A binder for this site on the nucleotidyltransferase domain protein of Acididesulfobacillus acetoxydans faces a mixed surface. Leucines and valines lie between basic and acidic side chains, next to exposed backbone. Covering nonpolar groups is generally favorable, but any polar group cut off from water needs a new partner.

Target sequence: MLAFEAEIADITRQIGERFNPEQVYLFGSCAKGWAHSRSDIDLCIIMPTRDKRVLVRDMLLELNYERDVDIVVYTPEEWSKHSQDPSTFANVIRRTGVKLRG

Starting minibinder, 94 residues: SARARLIEALAEAFGEFEAEMRRLGLSPAGPEDDETGRGSQAELKRFREWVRSGEARDLLLVPAFDSLSEAEQIVVVREAAKRFFDRERARLLQ

Structure prediction before any mutation:
């Protein structure tokens, strides 16, 4: 059972509408079933960008949500390469996360 | 839309502040972001909370904000953001 399902679904909808990412994963405590009432929502966004910091800035300022959200970003090329490599954080997300979009 | 332009103005203001902090060596979100863009999001989250709190309007003391033109609203939010950033710079120098 996914903690905070309505909140996660709503922010995922907004991300899809405004940024149209190729994929979105939920990871962290919510994805692992360890979430408690104050847990962050941890999202991994896979989409093209020339500047990940600018993309994260724009997402955090544009998206309407109340719970604390952490965003990590991979380009599709990075994701294709790193998600298959067991030594990377991307691989952990692919193995243990929940795909929300894409 | 007017909302979208206000968000763009706020994003630009934050970007200018972030660049200034990097030049001064004060930002924990240095230019060497990790591979994910995860870097330090703490300062951005503090700014977001300020933007959403309603305190920006109170600081500007502009009770008729909604009746201003879009251009005027942009000026007001940029000035409010500058005040917030002045306080954040002072805090980071402590």
């Amino acid at each position: 059972m996914l903690a905070f399902e309505a909140e996660i679904a709503d922010i995922t909808r907004q991300i899809g509408e405004r940024f149209n990412p190729e994929q979105v994963y939920l990871f962290g405590s919510c994805a692992k079933g360890w979430a408690h009432s104050r847990s962050d929502i941890d999202l991994c966004i896979i989409m093209p960008t020339r500047d990940k910091r600018v993309l994260v800035r724009d997402m955090l300022l544009e998206l309407n949500y109340e719970r604390d959200v952490d965003i990590v970003v991979y380009t599709p090329e990075e994701w294709s390469k790193h998600s298959q490599d067991p030594s990377t954080f991307a691989n952990v997300i692919r193995r243990t996360g929940v795909k929300l979009r894409g | 839309s007017a909302r979208a332009r206000l968000i763009e103005a706020l994003a630009e203001a934050f970007g200018e502040f972030e660049a200034e902090m990097r030049r001064l060596g004060l930002s924990p979100a240095g230019p060497e972001d990790d591979e994910t863009g995860r870097g330090s999001q703490a300062e951005l989250k503090r700014f977001r909370e300020w933007v959403r709190s309603g305190e920006a309007r109170d600081l500007l003391l502009v009770p008729a904000f909604d009746s201003l033109s879009e251009a005027e609203q942009i000026v007001v939010v940029r000035e409010a953001a500058k005040r917030f950033f002045d306080r954040e710079r002072a805090r980071l120098l402590q």

All structures and changes in binding described here are computed rather than measured.

At the start, the binder's first helix lies against target R53, R57, L61 and E62. A loop reaches target V72 to Y74, and the second helix covers target V56, L60 and L61 while making polar contacts nearby. Mutations always refer to the binder, and each variant is built on and compared with the running best, initially the starting design.

Does Q41G+L44S+F47S make the binder less effective? Yes, far less effective, by prediction. Binder Q41 hydrogen-bonds to the backbone of target I71, L44 rests against target V56, R57, L60 and L61, and F47 also meets that leucine, L61. The variant cannot be placed reliably, but its small side chains probably leave this nonpolar patch uncovered.

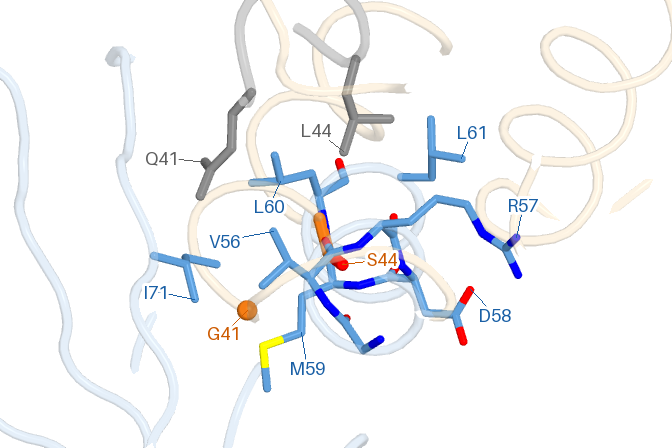
Q41G+L44S overlaid on the earlier pose near target V56, L60, L61 and I71, with old side chains gray, new ones orange and target residues blue. Each close-up shows one of several predicted models, with close polar atoms joined by dashes; a bond that most other predictions lack is treated as absent in the text.

Is binding preserved, improved or reduced following L10Y+A29F+L44I+R48K? Predicted binding is sharply reduced, with no dependable pose. Binder L10 and A29 only graze the target, whereas R48 hydrogen-bonds to the backbone of target L60, L63 and Y65. Lysine keeps the charge but may not reproduce that network, and isoleucine reshapes the packing at 44.

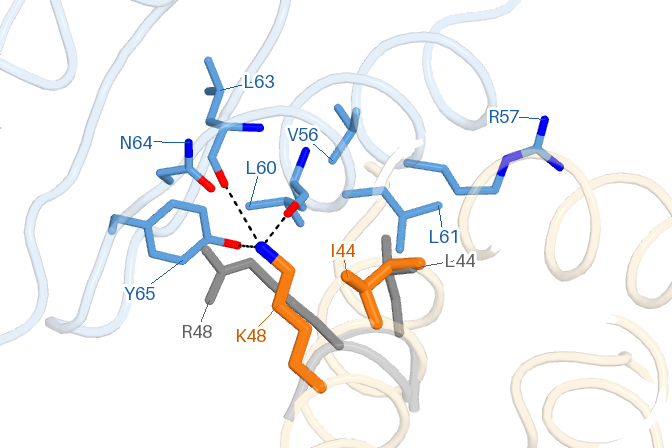
L44I+R48K beside target L60, L61, L63 and Y65.

Should we expect F14K+E18S+E35Q+R48Y to leave binding intact, or change it? Expect a change, much for the worse. Before mutation, binder F14 leans on target R57, and binder E18 forms a salt bridge with target R53. The new contacts are uncertain, but serine cannot keep that bridge, and tyrosine lacks arginine's array of hydrogen-bond donors.

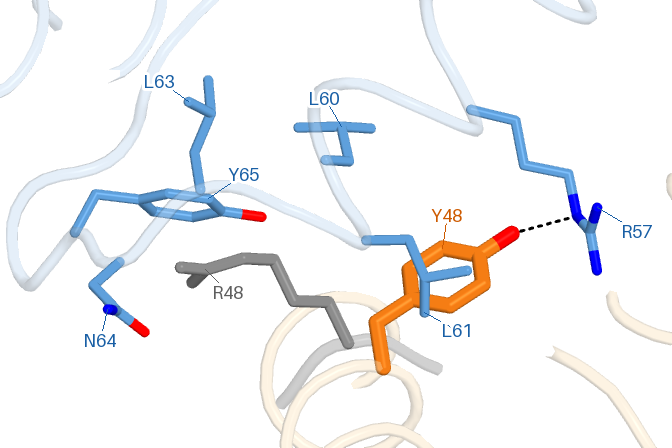
R48Y beside target L60, L63, N64 and Y65.

Does L10Y+D33T+K45Q weaken binding? Yes, greatly, according to the prediction. Binder D33 has no stable partner, but K45 pairs with target D68 and D70 and hydrogen-bonds to the backbone of target V69. Losing that positive charge is a plausible cause, though no trustworthy pose emerges to support it.

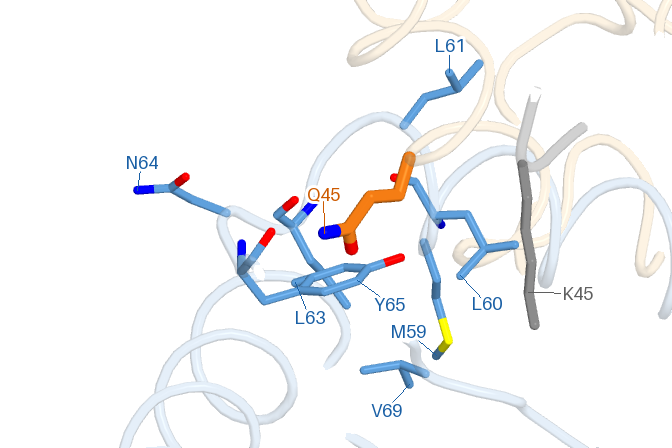
K45Q overlaid on the earlier pose near target L60, Y65 and V69.

Is binding preserved, improved or reduced after E35A+K45R+R52A? Computed binding is greatly reduced, and the placement is unresolved. Alanine cannot keep the polar links from binder R52 to target N64, Y65 and E66. Arginine at 45 stays positive, although its broader tip may fit the target's aspartates differently.

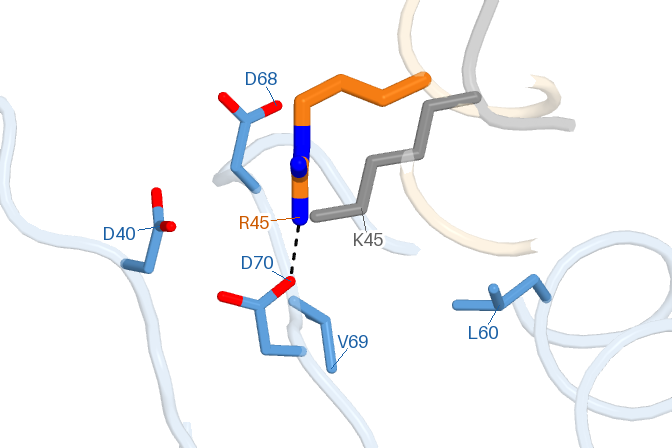
K45R beside target D68, V69 and D70.

Will F14A+Q41M+R52I leave binding intact, or change it? The predicted change is much for the worse. Alanine removes the ring lying on target R57, methionine lacks the amide that suits the backbone of target I71, and isoleucine cannot pair with target E66. Any of these could contribute, and the new arrangement is uncertain.

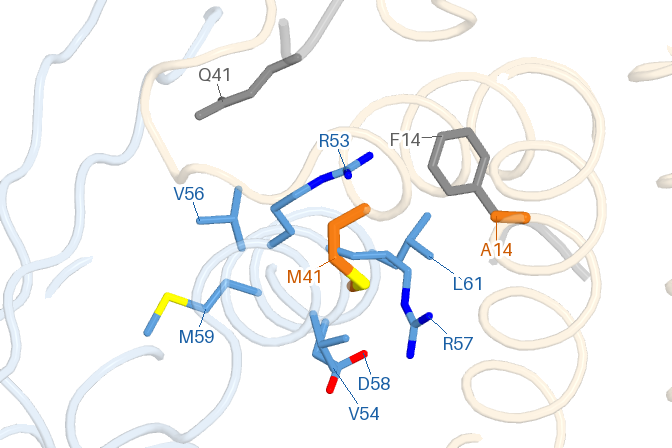
F14A+Q41M overlaid on the earlier pose near target V56, R57 and L61.

Does R22E+T36P+L44N render the binder less effective? Yes, it is modelled as far less effective, with no clear pose. Binder R22 sits near the like-charged target R53, so glutamate might help. However, proline lacks the backbone NH that binder T36 may use to bond with target V73, and asparagine brings a polar group to the target's leucines.

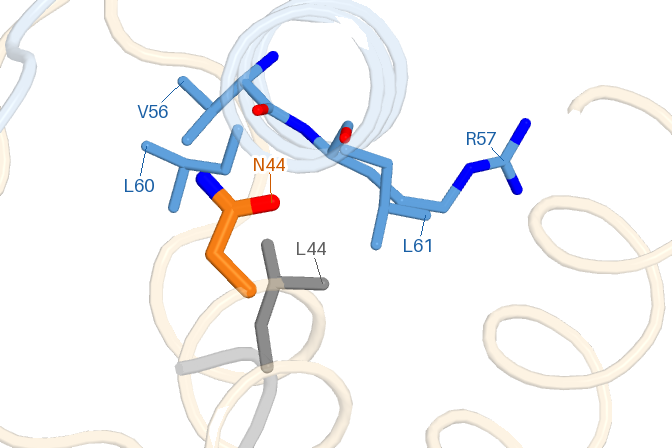
L44N overlaid on the earlier pose near target V56, R57, L60 and L61.

Does D33W+E35Q+T36I preserve, improve or reduce binding? It greatly reduces predicted binding. In this binder loop, E35 makes a backbone hydrogen bond with target K52, and T36 nestles against target V72 and Y74. Added bulk and lost charge might reshape the loop, but without a credible pose the cause stays open.

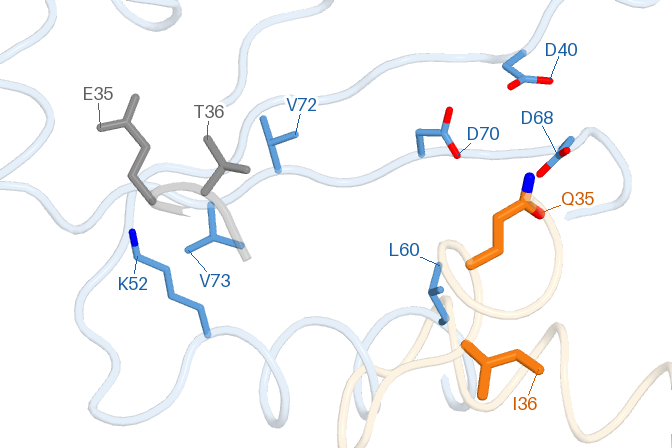
E35Q+T36I overlaid on the earlier pose near target K52, V72 and V73.

Should S27L+S40Y+V62N leave binding intact, or change it? Expect a change for the better. Binder S40 has no lasting contact, whereas Y40 lies against target R53 and V56 and hydrogen-bonds to that arginine's backbone. Tyrosine offers both a broad ring and a hydroxyl, making it the likeliest contributor, though it is not tested alone. Binder positions 27 and 62 remain unengaged, and the loop gives up contacts with target K52, V72 and V73. This variant becomes the running best.

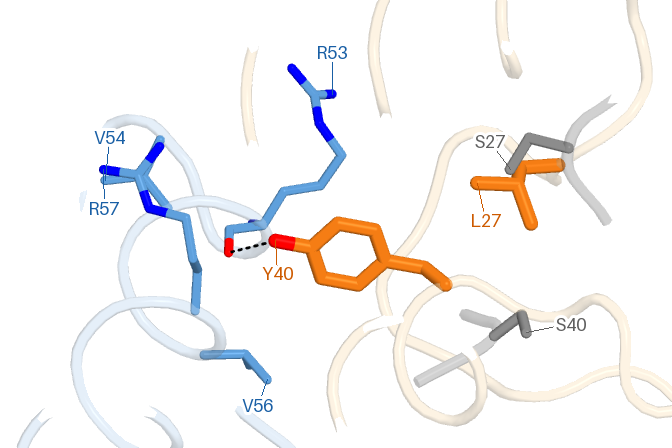
S27L+S40Y with target R53, V54, V56 and R57.

Does A4E+G30W+R52F make the binder less effective? No, it is predicted to be more effective. Binder G30 hardly reaches target R53, but W30 spreads over target K52, R53 and V56 and makes a backbone hydrogen bond with the arginine. Binder E4 only brushes target R18. Binder F52 trades the old polar links for a faint touch on target L61, and binder E18 loses its salt bridge. The tryptophan's packing plausibly outweighs these losses, and all three mutations are carried forward.

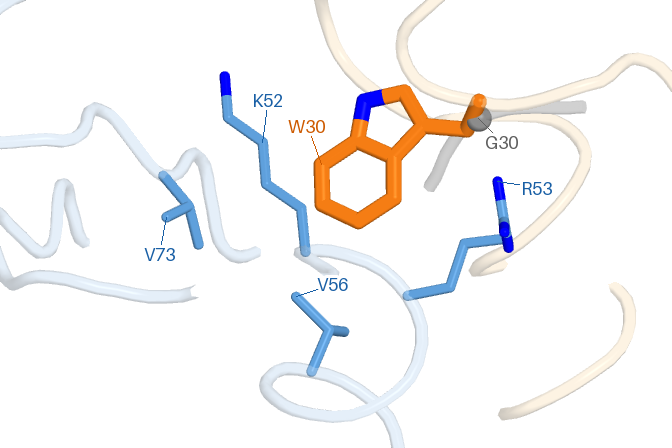
G30W beside target K52, R53 and V56.

Is binding preserved, improved or reduced following E18K+L44N+K45R? It is steeply reduced in the prediction, which gives no firm placement. Lysine puts positive charge near target R53, asparagine replaces a nonpolar contact with target L60 and L61, and arginine alters the partner of target D68 and D70. Their effects cannot be separated.

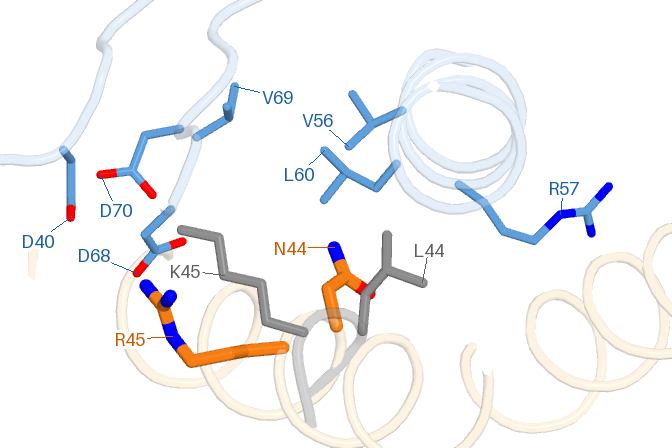
L44N+K45R overlaid on the earlier pose near target V56, L60, D68 and D70.

Should we expect E8R+L44V+L60F+V77A to leave binding intact, or change it? Expect it to improve. Binder E8 has no regular partner, while R8 forms a salt bridge with target E62, despite lying near target R18. Binder V44 keeps contact with target L60 and L61 but releases target V56 and R57. Binder positions 60 and 77 make no persistent contact. Elsewhere, binder E4 now pairs with target R18, and binder I7 and E35 gain packing against target E62 and Y74, respectively. Better charge pairing may explain the gain, and this variant becomes the running best.

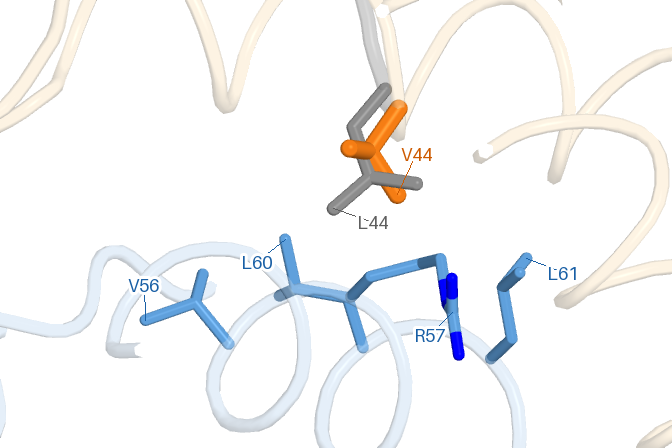
L44V beside target V56, R57, L60 and L61.

Does R8Q+A11W+Q41H weaken binding? Yes, modelled binding is far weaker, and the pose is undetermined. Glutamine forfeits the salt bridge to target E62. Binder A11 sits close against target R57, where tryptophan may not fit, and histidine may miss the backbone of target I71.

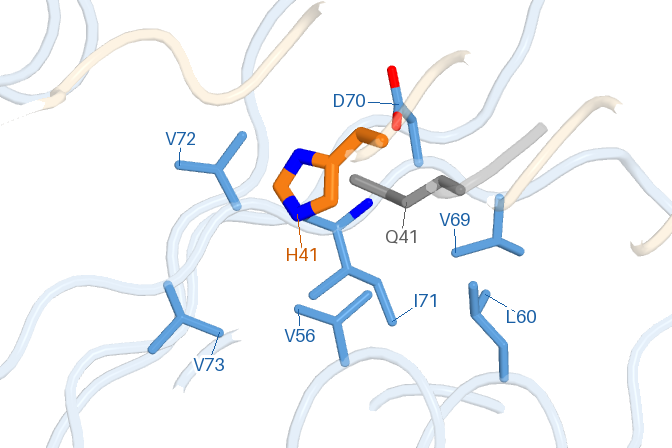
Q41H beside target V56, L60 and I71.

Does E18I+K45P+R48K preserve, improve or reduce binding? Predicted binding falls a long way. In the running best, binder E18 again pairs with target R53, and binder K45 with target D68 and D70. Neither replacement is charged, proline may disrupt the helix, and lysine at 48 offers less hydrogen bonding than arginine. No reliable structure tells these explanations apart.

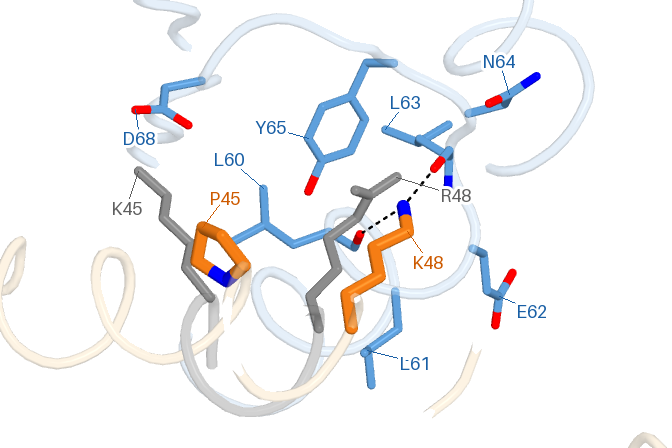
K45P+R48K beside target L60, L63, Y65 and D68.

Will Y40E+V44L+F52A leave binding intact, or change it? The computed change is much for the worse, with no settled pose. Leucine at 44 served in earlier running bests, and binder F52 scarcely meets the target. Suspicion therefore falls on losing the tyrosine ring over target R53 and V56, although that mutation is not isolated.

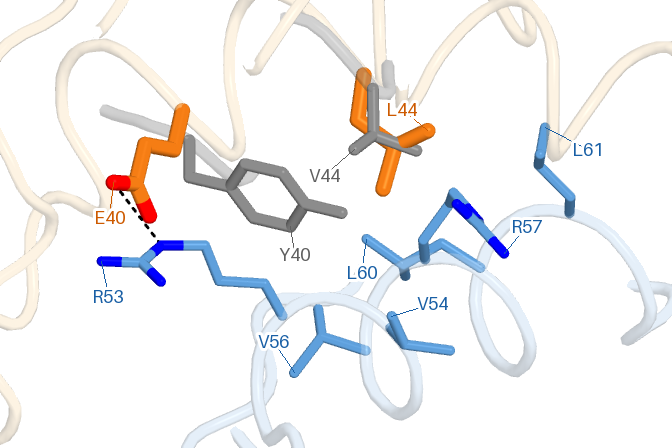
Y40E+V44L beside target R53, V56, L60 and L61.

Does E4S+R8E+F14Y+K45Q render the binder less effective? Yes, far less effective in the prediction. Binder Q45 hydrogen-bonds to target Y65 but loses the salt bridges to target D68 and D70. Binder E8 faces the like charge of target E62, and binder S4 keeps only a hydrogen bond to target R18. Binder Y14 still rests on target R57, while binder A11 loses that residue and binder I7 loses target L61. Broken charge pairing probably accounts for much of the decline.

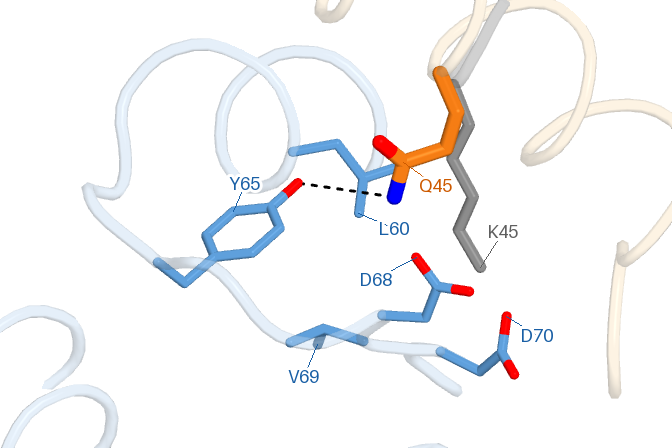
K45Q beside target Y65, D68, V69 and D70.

The overall best design carries A4E+E8R+S27L+G30W+S40Y+L44V+R52F+L60F+V62N+V77A. It is predicted to bind far better than the start, and its interface is modelled with confidence.

Final sequence: SARERLIRALAEAFGEFEAEMRRLGLLPAWPEDDETGRGYQAEVKRFREWVFSGEARDLFLNPAFDSLSEAEQIVVAREAAKRFFDRERARLLQ

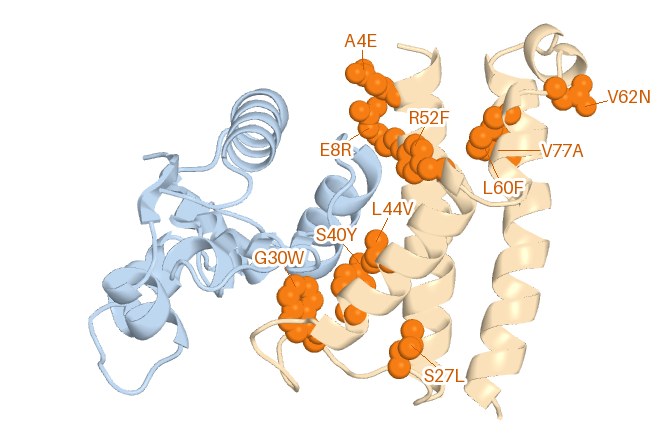
The whole final complex, with the target pale blue, the binder pale orange and side chains that differ from the start as orange spheres.

Against this target, the predictions favor a nonpolar center with matched polar edges. Binder I7, V44 and F47 cover the patch at target L60 and L61, with small A11 and aromatic F14 against target R57. Large aromatics at binder positions 30 and 40 appear to suit target V56 and the long side chain of target R53.

Around that center, the favored designs keep binder Q41 and R48 for hydrogen bonds to the target backbone, and K45 for target D68 and D70. Binder E4, R8 and E18 supply opposite charges to target R18, E62 and R53, respectively. Arginine at binder position 52 appears dispensable.

Because every variant combines mutations, the cautions are inferences. The predictions argue against polar residues at binder position 44, bulk at 11, loss of the ring at 40, and proline at 36 or 45. They also favor leaving Q41, K45 and R48 alone: every variant that replaces one of them fares far worse, even when the charge is conserved.